Interviewer: The target is a DUF2294 domain-containing protein from Eubacteriales.

Target sequence: MQIGEFKQEIIRVNNKVNIEVFGQGLKSQRVEIFQDKILIIAHNNRVKMLSMVERTDNITSKIMDIALIMEFKDRFITAMEEHLGIKVLTHLKDYDPKSEISASVSILEKPVEELLPTIIVKK

Starting nanobody, numbered sequentially along the chain: QVQLQESGGGLEQAGDSLRLSCAASGLTSRTIFAGWFRQAPGKEREFVAYISRSGRITYYTNSVKGRFTISRDNAKNTVYLQMNSLKPEDTAVYYCARDVYDEDNEDGESYLYWGQGTQVTVSS

Designer: All structures and effects on binding here are computed, and none has been tested experimentally.

Interviewer: The first round changes the binder's CDR1 and CDR3 loops with p.Ile32Gly/p.Phe33Tyr/p.Ala34Leu/p.Gly108Gln. What happens?

Designer: It is predicted to destabilize the complex severely. Originally, Ile32 rests on target Gly23, and Phe33 on target Phe22, Val47, Met49 and Leu68. The variant has no reliable pose, so its contacts can't be read, and we keep the starting sequence as the working design.

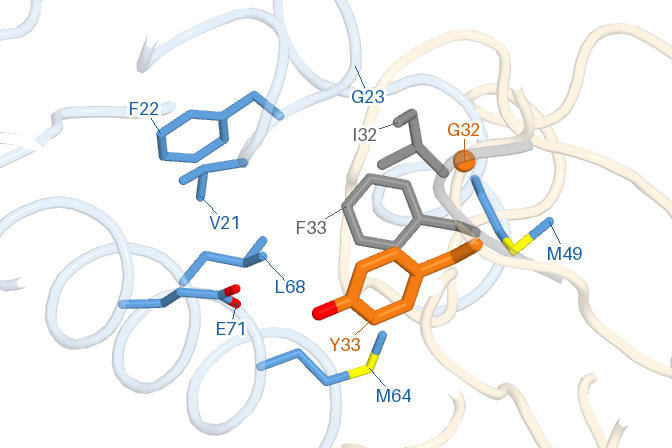
Binder mutations p.Ile32Gly/p.Phe33Tyr overlaid on the earlier pose near target Phe22, Gly23 and Met49, with old side chains gray, new ones orange and target residues blue. Throughout, dashed lines are the polar contacts of just the one model drawn; the text follows the consensus of the predictions, so the two can differ.

Interviewer: What about p.Phe33Asn/p.Gly108Asn?

Designer: Predicted affinity rises, and this becomes the working design. Asn33 only grazes the hydrophobic patch that phenylalanine covered. But where Gly108 had no stable contact, Asn108 lies against target Gly25 and hydrogen-bonds to the Leu26 backbone. Binder Glu109 and Ser110 also gain hydrogen bonds to target Asn45 and Gln24. An amide suits exposed loop backbone, which may explain the gain, though neither mutation is tested alone.

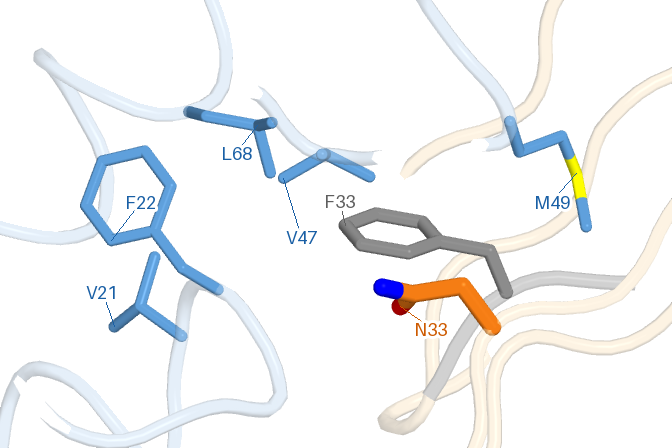
Binder p.Phe33Asn beside target Phe22, Val47, Met49 and Leu68.

Interviewer: Next is p.Thr31Asn/p.Asn33Gly/p.Gly35Asn/p.Tyr101Arg, mostly in CDR1.

Designer: The predicted effect is strongly negative, with no dependable pose. Tyr101 had covered target Ile19, Gly23 and Gln24, while Gly35 sat at the edge of target Met49. A side chain at 35 might crowd that methionine, but the cause can't be separated out.

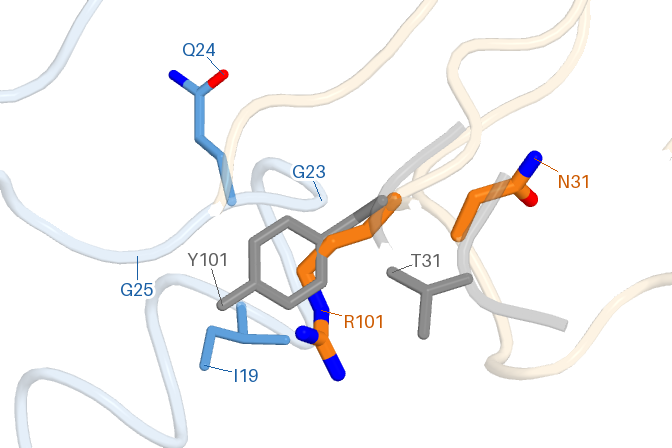
Binder p.Thr31Asn/p.Tyr101Arg near target Ile19, Gly23 and Gln24.

Interviewer: How does p.Arg56Lys/p.Ser110Asp, in CDR2 and CDR3, fare?

Designer: It is expected to be a weaker binder, so we drop it. Arg56 forms a salt bridge with target Glu71, which lysine loses. Asp110 gains one with target Lys48 but gives up serine's hydrogen bonds to Gln24 and Lys48. The new charge pair apparently doesn't repay those losses.

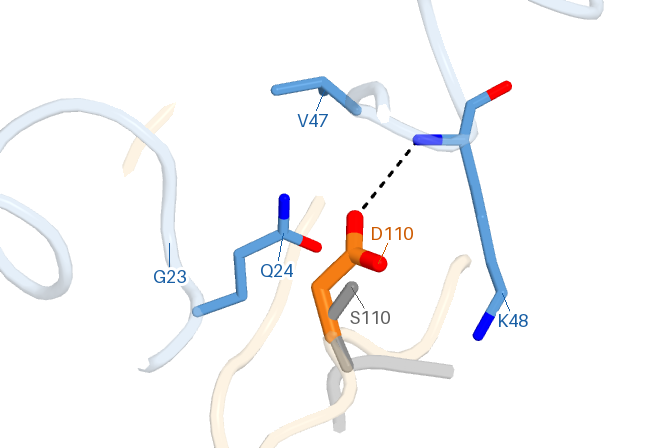
Binder p.Ser110Asp beside target Gln24 and Lys48.

Interviewer: And the CDR3 charge reversal p.Asp107Arg?

Designer: Predicted binding is essentially unchanged. Asp107 hydrogen-bonds through its backbone to target Lys27, which arginine merely brushes. Binder Glu109 loses its links to target Asn45 and Lys48, while framework Glu44 gains a salt bridge with target Arg55. These shifts may offset one another, and Asp107 stays.

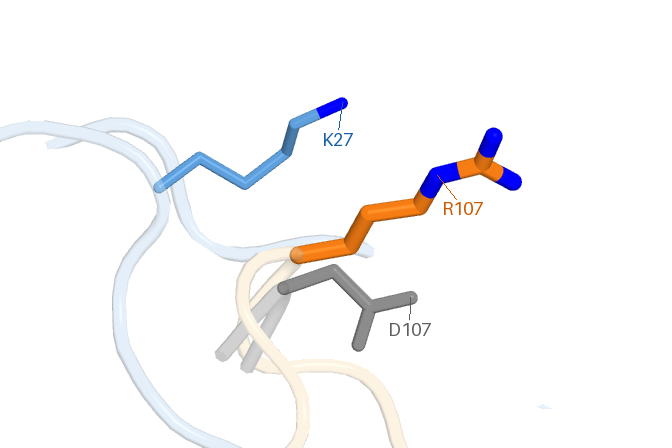
Binder p.Asp107Arg next to target Lys27.

Interviewer: What does p.Tyr50Arg/p.Glu109Gln do?

Designer: It is predicted to diminish binding sharply, and no convincing pose emerges. In CDR2, Tyr50 had packed against target Met49 and Met64, an oily site poorly suited to a charge. Glu109 had formed salt bridges with target Lys27 and Lys48, which neutral glutamine cannot make. Either change could be responsible.

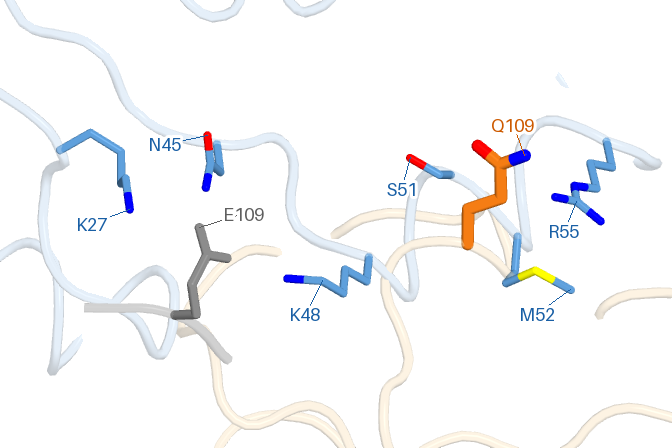
Binder p.Glu109Gln overlaid on the earlier pose near target Lys27, Asn45 and Lys48.

Interviewer: Then comes p.Tyr50Asn/p.Ala97Lys/p.Asp99Gly/p.Leu112Arg.

Designer: Predicted affinity falls steeply, and the binder's placement becomes uncertain. All the original residues border target Met49: Tyr50 and Leu112 pack against it, Ala97 skims it, and Asp99 hydrogen-bonds to its backbone. Surrounding a methionine with polar and charged groups plausibly spoils the fit, so the working design stands.

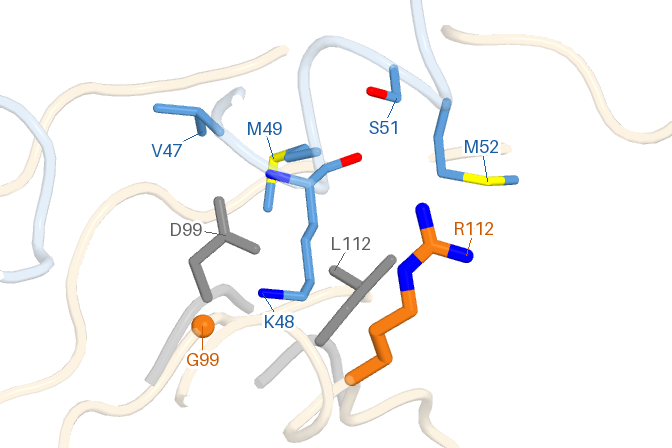
Binder p.Asp99Gly/p.Leu112Arg overlaid on the earlier pose near target Lys48, Met49 and Met52.

Interviewer: What follows from p.Tyr59Asn/p.Tyr101Asn/p.Asn108Tyr/p.Glu109Ser?

Designer: A much weaker binder is expected, again without a trustworthy pose. The mutations remove the Tyr59 ring from target Ile63, Met64 and Ala67, and the Tyr101 ring from the Gly23 loop. They also take away the Asn108 amide and Glu109 charge, so blame can't be assigned.

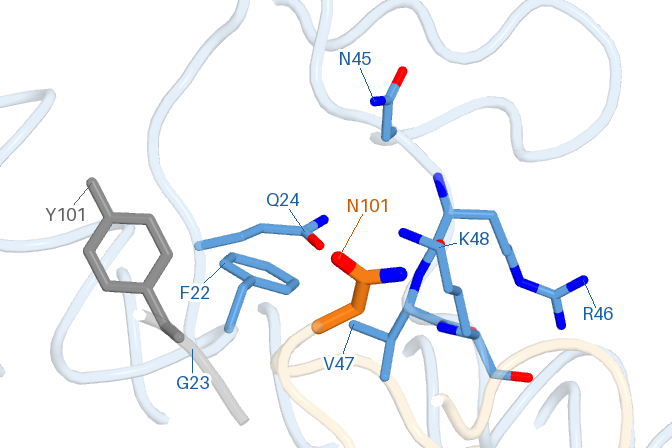
Binder p.Tyr101Asn overlaid on the earlier pose near target Gly23, Gln24 and Val47.

Interviewer: How about p.Ser54Thr alone, in CDR2?

Designer: The predicted effect is neutral. Serine and threonine both make only glancing contact with target Glu71 and Arg75, so the extra methyl seems to have little to press against in this pose. We keep serine.

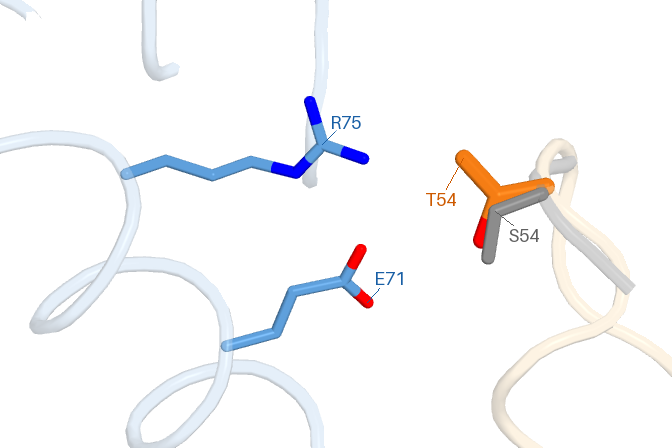
Binder p.Ser54Thr near target Glu71 and Arg75.

Interviewer: And p.Thr31Phe/p.Tyr101Gln?

Designer: Predicted affinity holds about level, and the pair isn't adopted. Neither residue at 31 engages the target consistently. Gln101 keeps tyrosine's contact with target Gly23 but loses Ile19 and Gln24, while binder Glu44 pairs with target Arg55. The ring at 101 looks dispensable here.

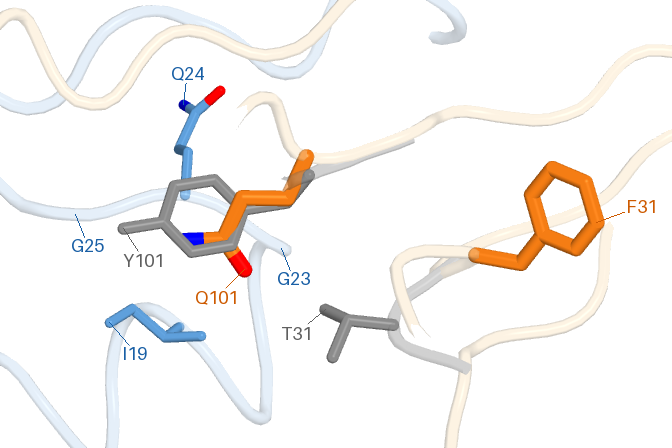
Binder p.Thr31Phe/p.Tyr101Gln near target Ile19, Gly23 and Gln24.

Interviewer: What happens with p.Asn33Glu/p.Tyr59Lys?

Designer: The pair is predicted to destabilize the complex greatly, leaving no credible pose. Asn33 had been near target Val21, Phe22, Val47 and Met49, and Tyr59 on the helix bearing Ile63 and Met64. Both mutations bring charge to hydrophobic surfaces, where shedding water is probably costly.

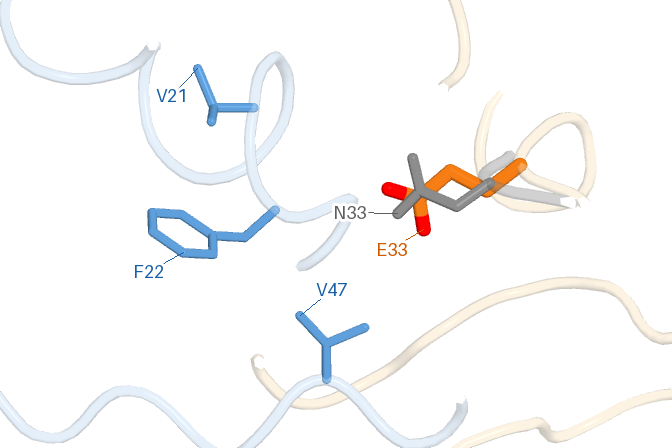
Binder p.Asn33Glu overlaid on the earlier pose near target Val21, Phe22 and Val47.

Interviewer: What does p.Ala34Gly do in CDR1?

Designer: It is predicted to boost binding, and we carry it forward. Either residue makes only faint contact with target Met49, so local contacts don't explain the gain. In CDR2, however, Arg53 now packs against target Gly23 and Ile57 against target Leu68. Removing the methyl may let neighboring loops settle closer.

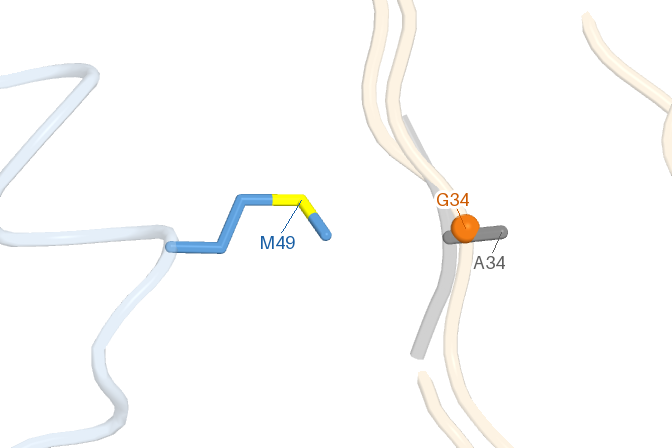
Binder p.Ala34Gly near target Met49.

Interviewer: With that in place, what about p.Tyr50Gly?

Designer: Predicted affinity falls dramatically. Glycine loses the ring's packing on target Met49 and Met64, and the new Arg53 and Ile57 contacts disappear too, despite an added hydrogen bond from binder Thr61 to target Asp57. This isolates Tyr50 and suggests its bulk fills a hydrophobic site, consistent with the arginine and asparagine variants. Tyrosine stays.

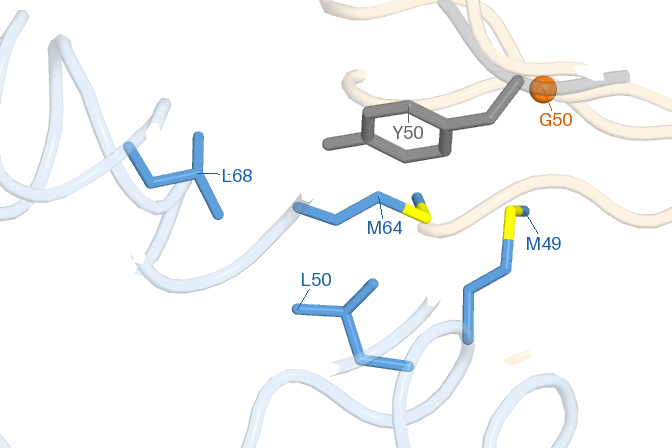
Binder p.Tyr50Gly among target Met49, Leu50, Met64 and Leu68.

Interviewer: Back in CDR3, how does p.Ala97Thr/p.Asp99Leu do?

Designer: It is expected to be a far weaker binder. Thr97 packs more closely on target Met49 than alanine does, but Leu99 cannot replace aspartate's hydrogen bond to that residue's backbone. Framework Phe37 also loses contact with that methionine. Added bulk may push the partners out of alignment.

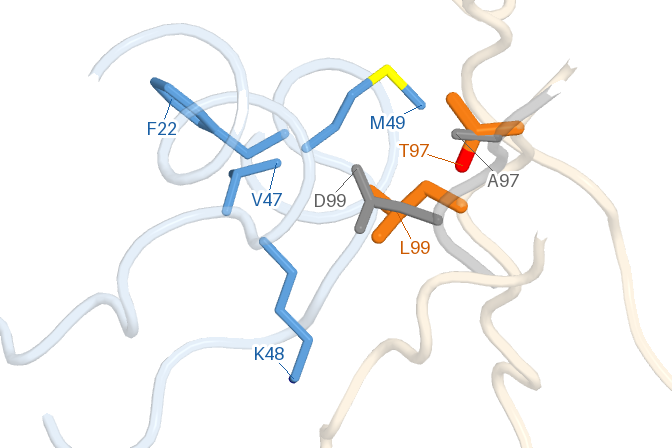
Binder p.Ala97Thr/p.Asp99Leu near target Val47, Lys48 and Met49.

Interviewer: And p.Leu112Lys, near the end of that loop?

Designer: The predicted effect is negative, so leucine remains. It contacts target Lys48, Met49 and Met52, whereas lysine retains only Met52. A positive charge probably sits poorly between methionines and another lysine.

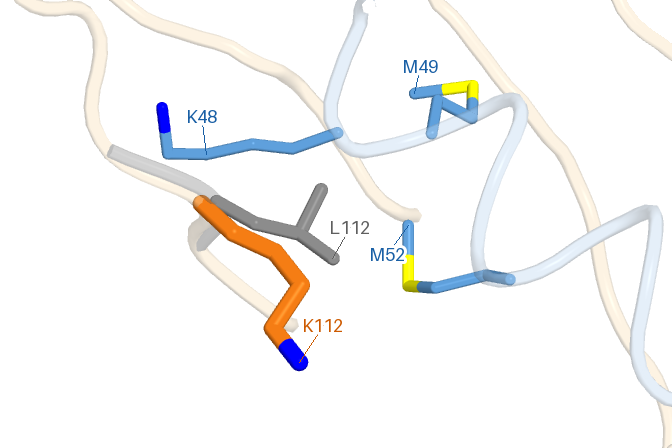
Binder p.Leu112Lys beside target Lys48, Met49 and Met52.

Interviewer: What about p.Asp99Glu, which keeps the charge?

Designer: It is predicted to diminish binding and is set aside. Glutamate keeps the hydrogen bond to the target Met49 backbone and adds one to that of Lys48. Yet binder Glu44 and Phe47 lose target Thr56, and binder Arg53 loses its hydrogen bond to the target Ile19 backbone. The longer side chain may gain locally while displacing the rest.

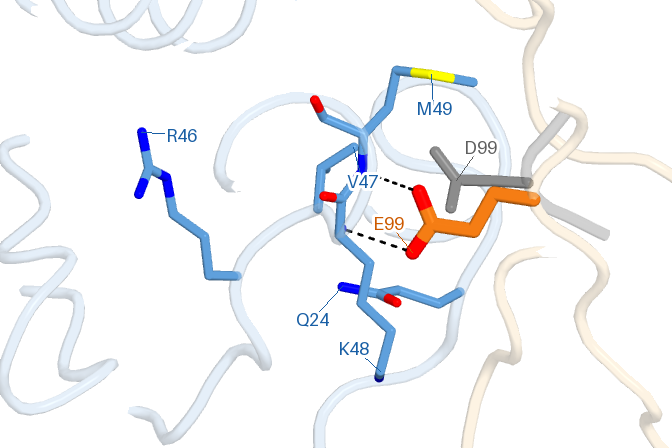
Binder p.Asp99Glu beside target Val47, Lys48 and Met49.

Interviewer: Next is p.Asn33Met/p.Arg53Ala/p.Arg56Ser/p.Asp99Gly.

Designer: No real change in binding is predicted, so the working design stays. Met33 packs on target Gly23, Val47 and Met49 more fully than asparagine, and Ser56 hydrogen-bonds to target Glu71. Ala53 and Gly99 give up hydrogen bonds to the target backbone, although binder Ser54 gains one with Glu20. In this company, position 99 tolerates shrinking, which suggests its earlier trouble involves size.

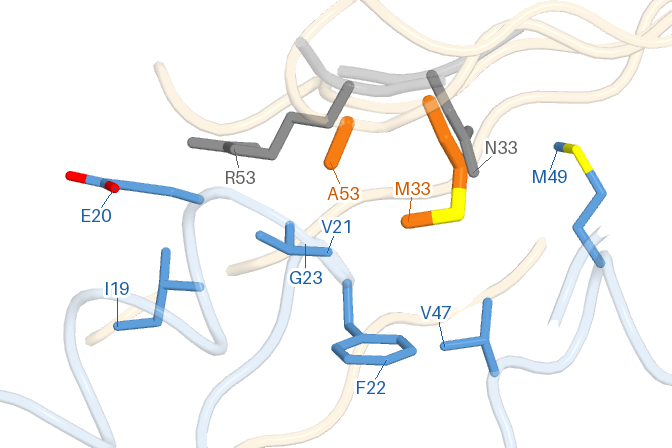
Binder p.Asn33Met/p.Arg53Ala near target Ile19, Gly23, Val47 and Met49.

Interviewer: And p.Ile32Tyr/p.Arg53Ala/p.Ser54Thr/p.Val100Ile?

Designer: This combination is predicted to stabilize the complex, and we adopt it. Positions 32 and 100 make no lasting target contact before or after. Ala53 gives up arginine's hold on target Ile19 and Gly23, and binder Thr31 now packs there. Thr54 keeps serine's hydrogen bond to target Glu71 and adds packing against Val21, Glu71 and Arg75. Binder Asn33 gains a hydrogen bond to the target Phe22 backbone, while Asp99 loses its bond to Met49. Threonine alone was neutral earlier, so a smaller neighbor may make room for it, but no single mutation can take the credit.

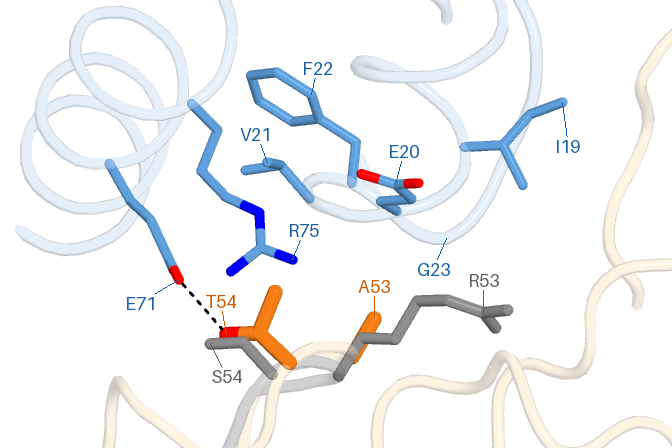
Binder p.Arg53Ala/p.Ser54Thr near target Ile19, Val21, Gly23, Glu71 and Arg75.

Interviewer: Which design is best overall?

Designer: The one carrying p.Ile32Tyr/p.Phe33Asn/p.Ala34Gly/p.Arg53Ala/p.Ser54Thr/p.Val100Ile/p.Gly108Asn. It is expected to be a much stronger binder than the start, and its interface is modeled with confidence.

Final sequence: QVQLQESGGGLEQAGDSLRLSCAASGLTSRTYNGGWFRQAPGKEREFVAYISATGRITYYTNSVKGRFTISRDNAKNTVYLQMNSLKPEDTAVYYCARDIYDEDNEDNESYLYWGQGTQVTVSS

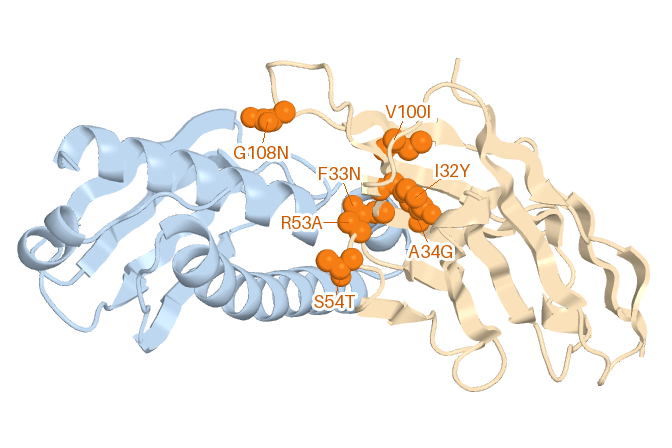
The whole final complex, with the target pale blue, the binder pale orange and side chains that differ from the start as orange spheres.

Interviewer: What does this target want from a binder?

Designer: The predictions favor hydrophobic cover for target Met49, Met52 and Met64. Binder Tyr50 has the clearest support, followed by Leu112, with framework Phe37 and Trp114 alongside and Ile57 and Tyr59 along the Ile63 to Glu71 helix.

Around that core, they favor compact polar side chains: binder Asn33 and Asn108 for the target backbone at Phe22 and Leu26, Thr54 for Glu71, and Asp99 and Ser110 for Lys48, which also pairs with acidic Glu109. Glycine is preferred at binder position 34, and alanine at 53 works in combination.

They argue against stripping the ring from binder position 50, enlarging position 99, or placing new charges against the hydrophobic patches. An extra salt bridge or hydrogen bond appears to help little if it unsettles the rest of the interface.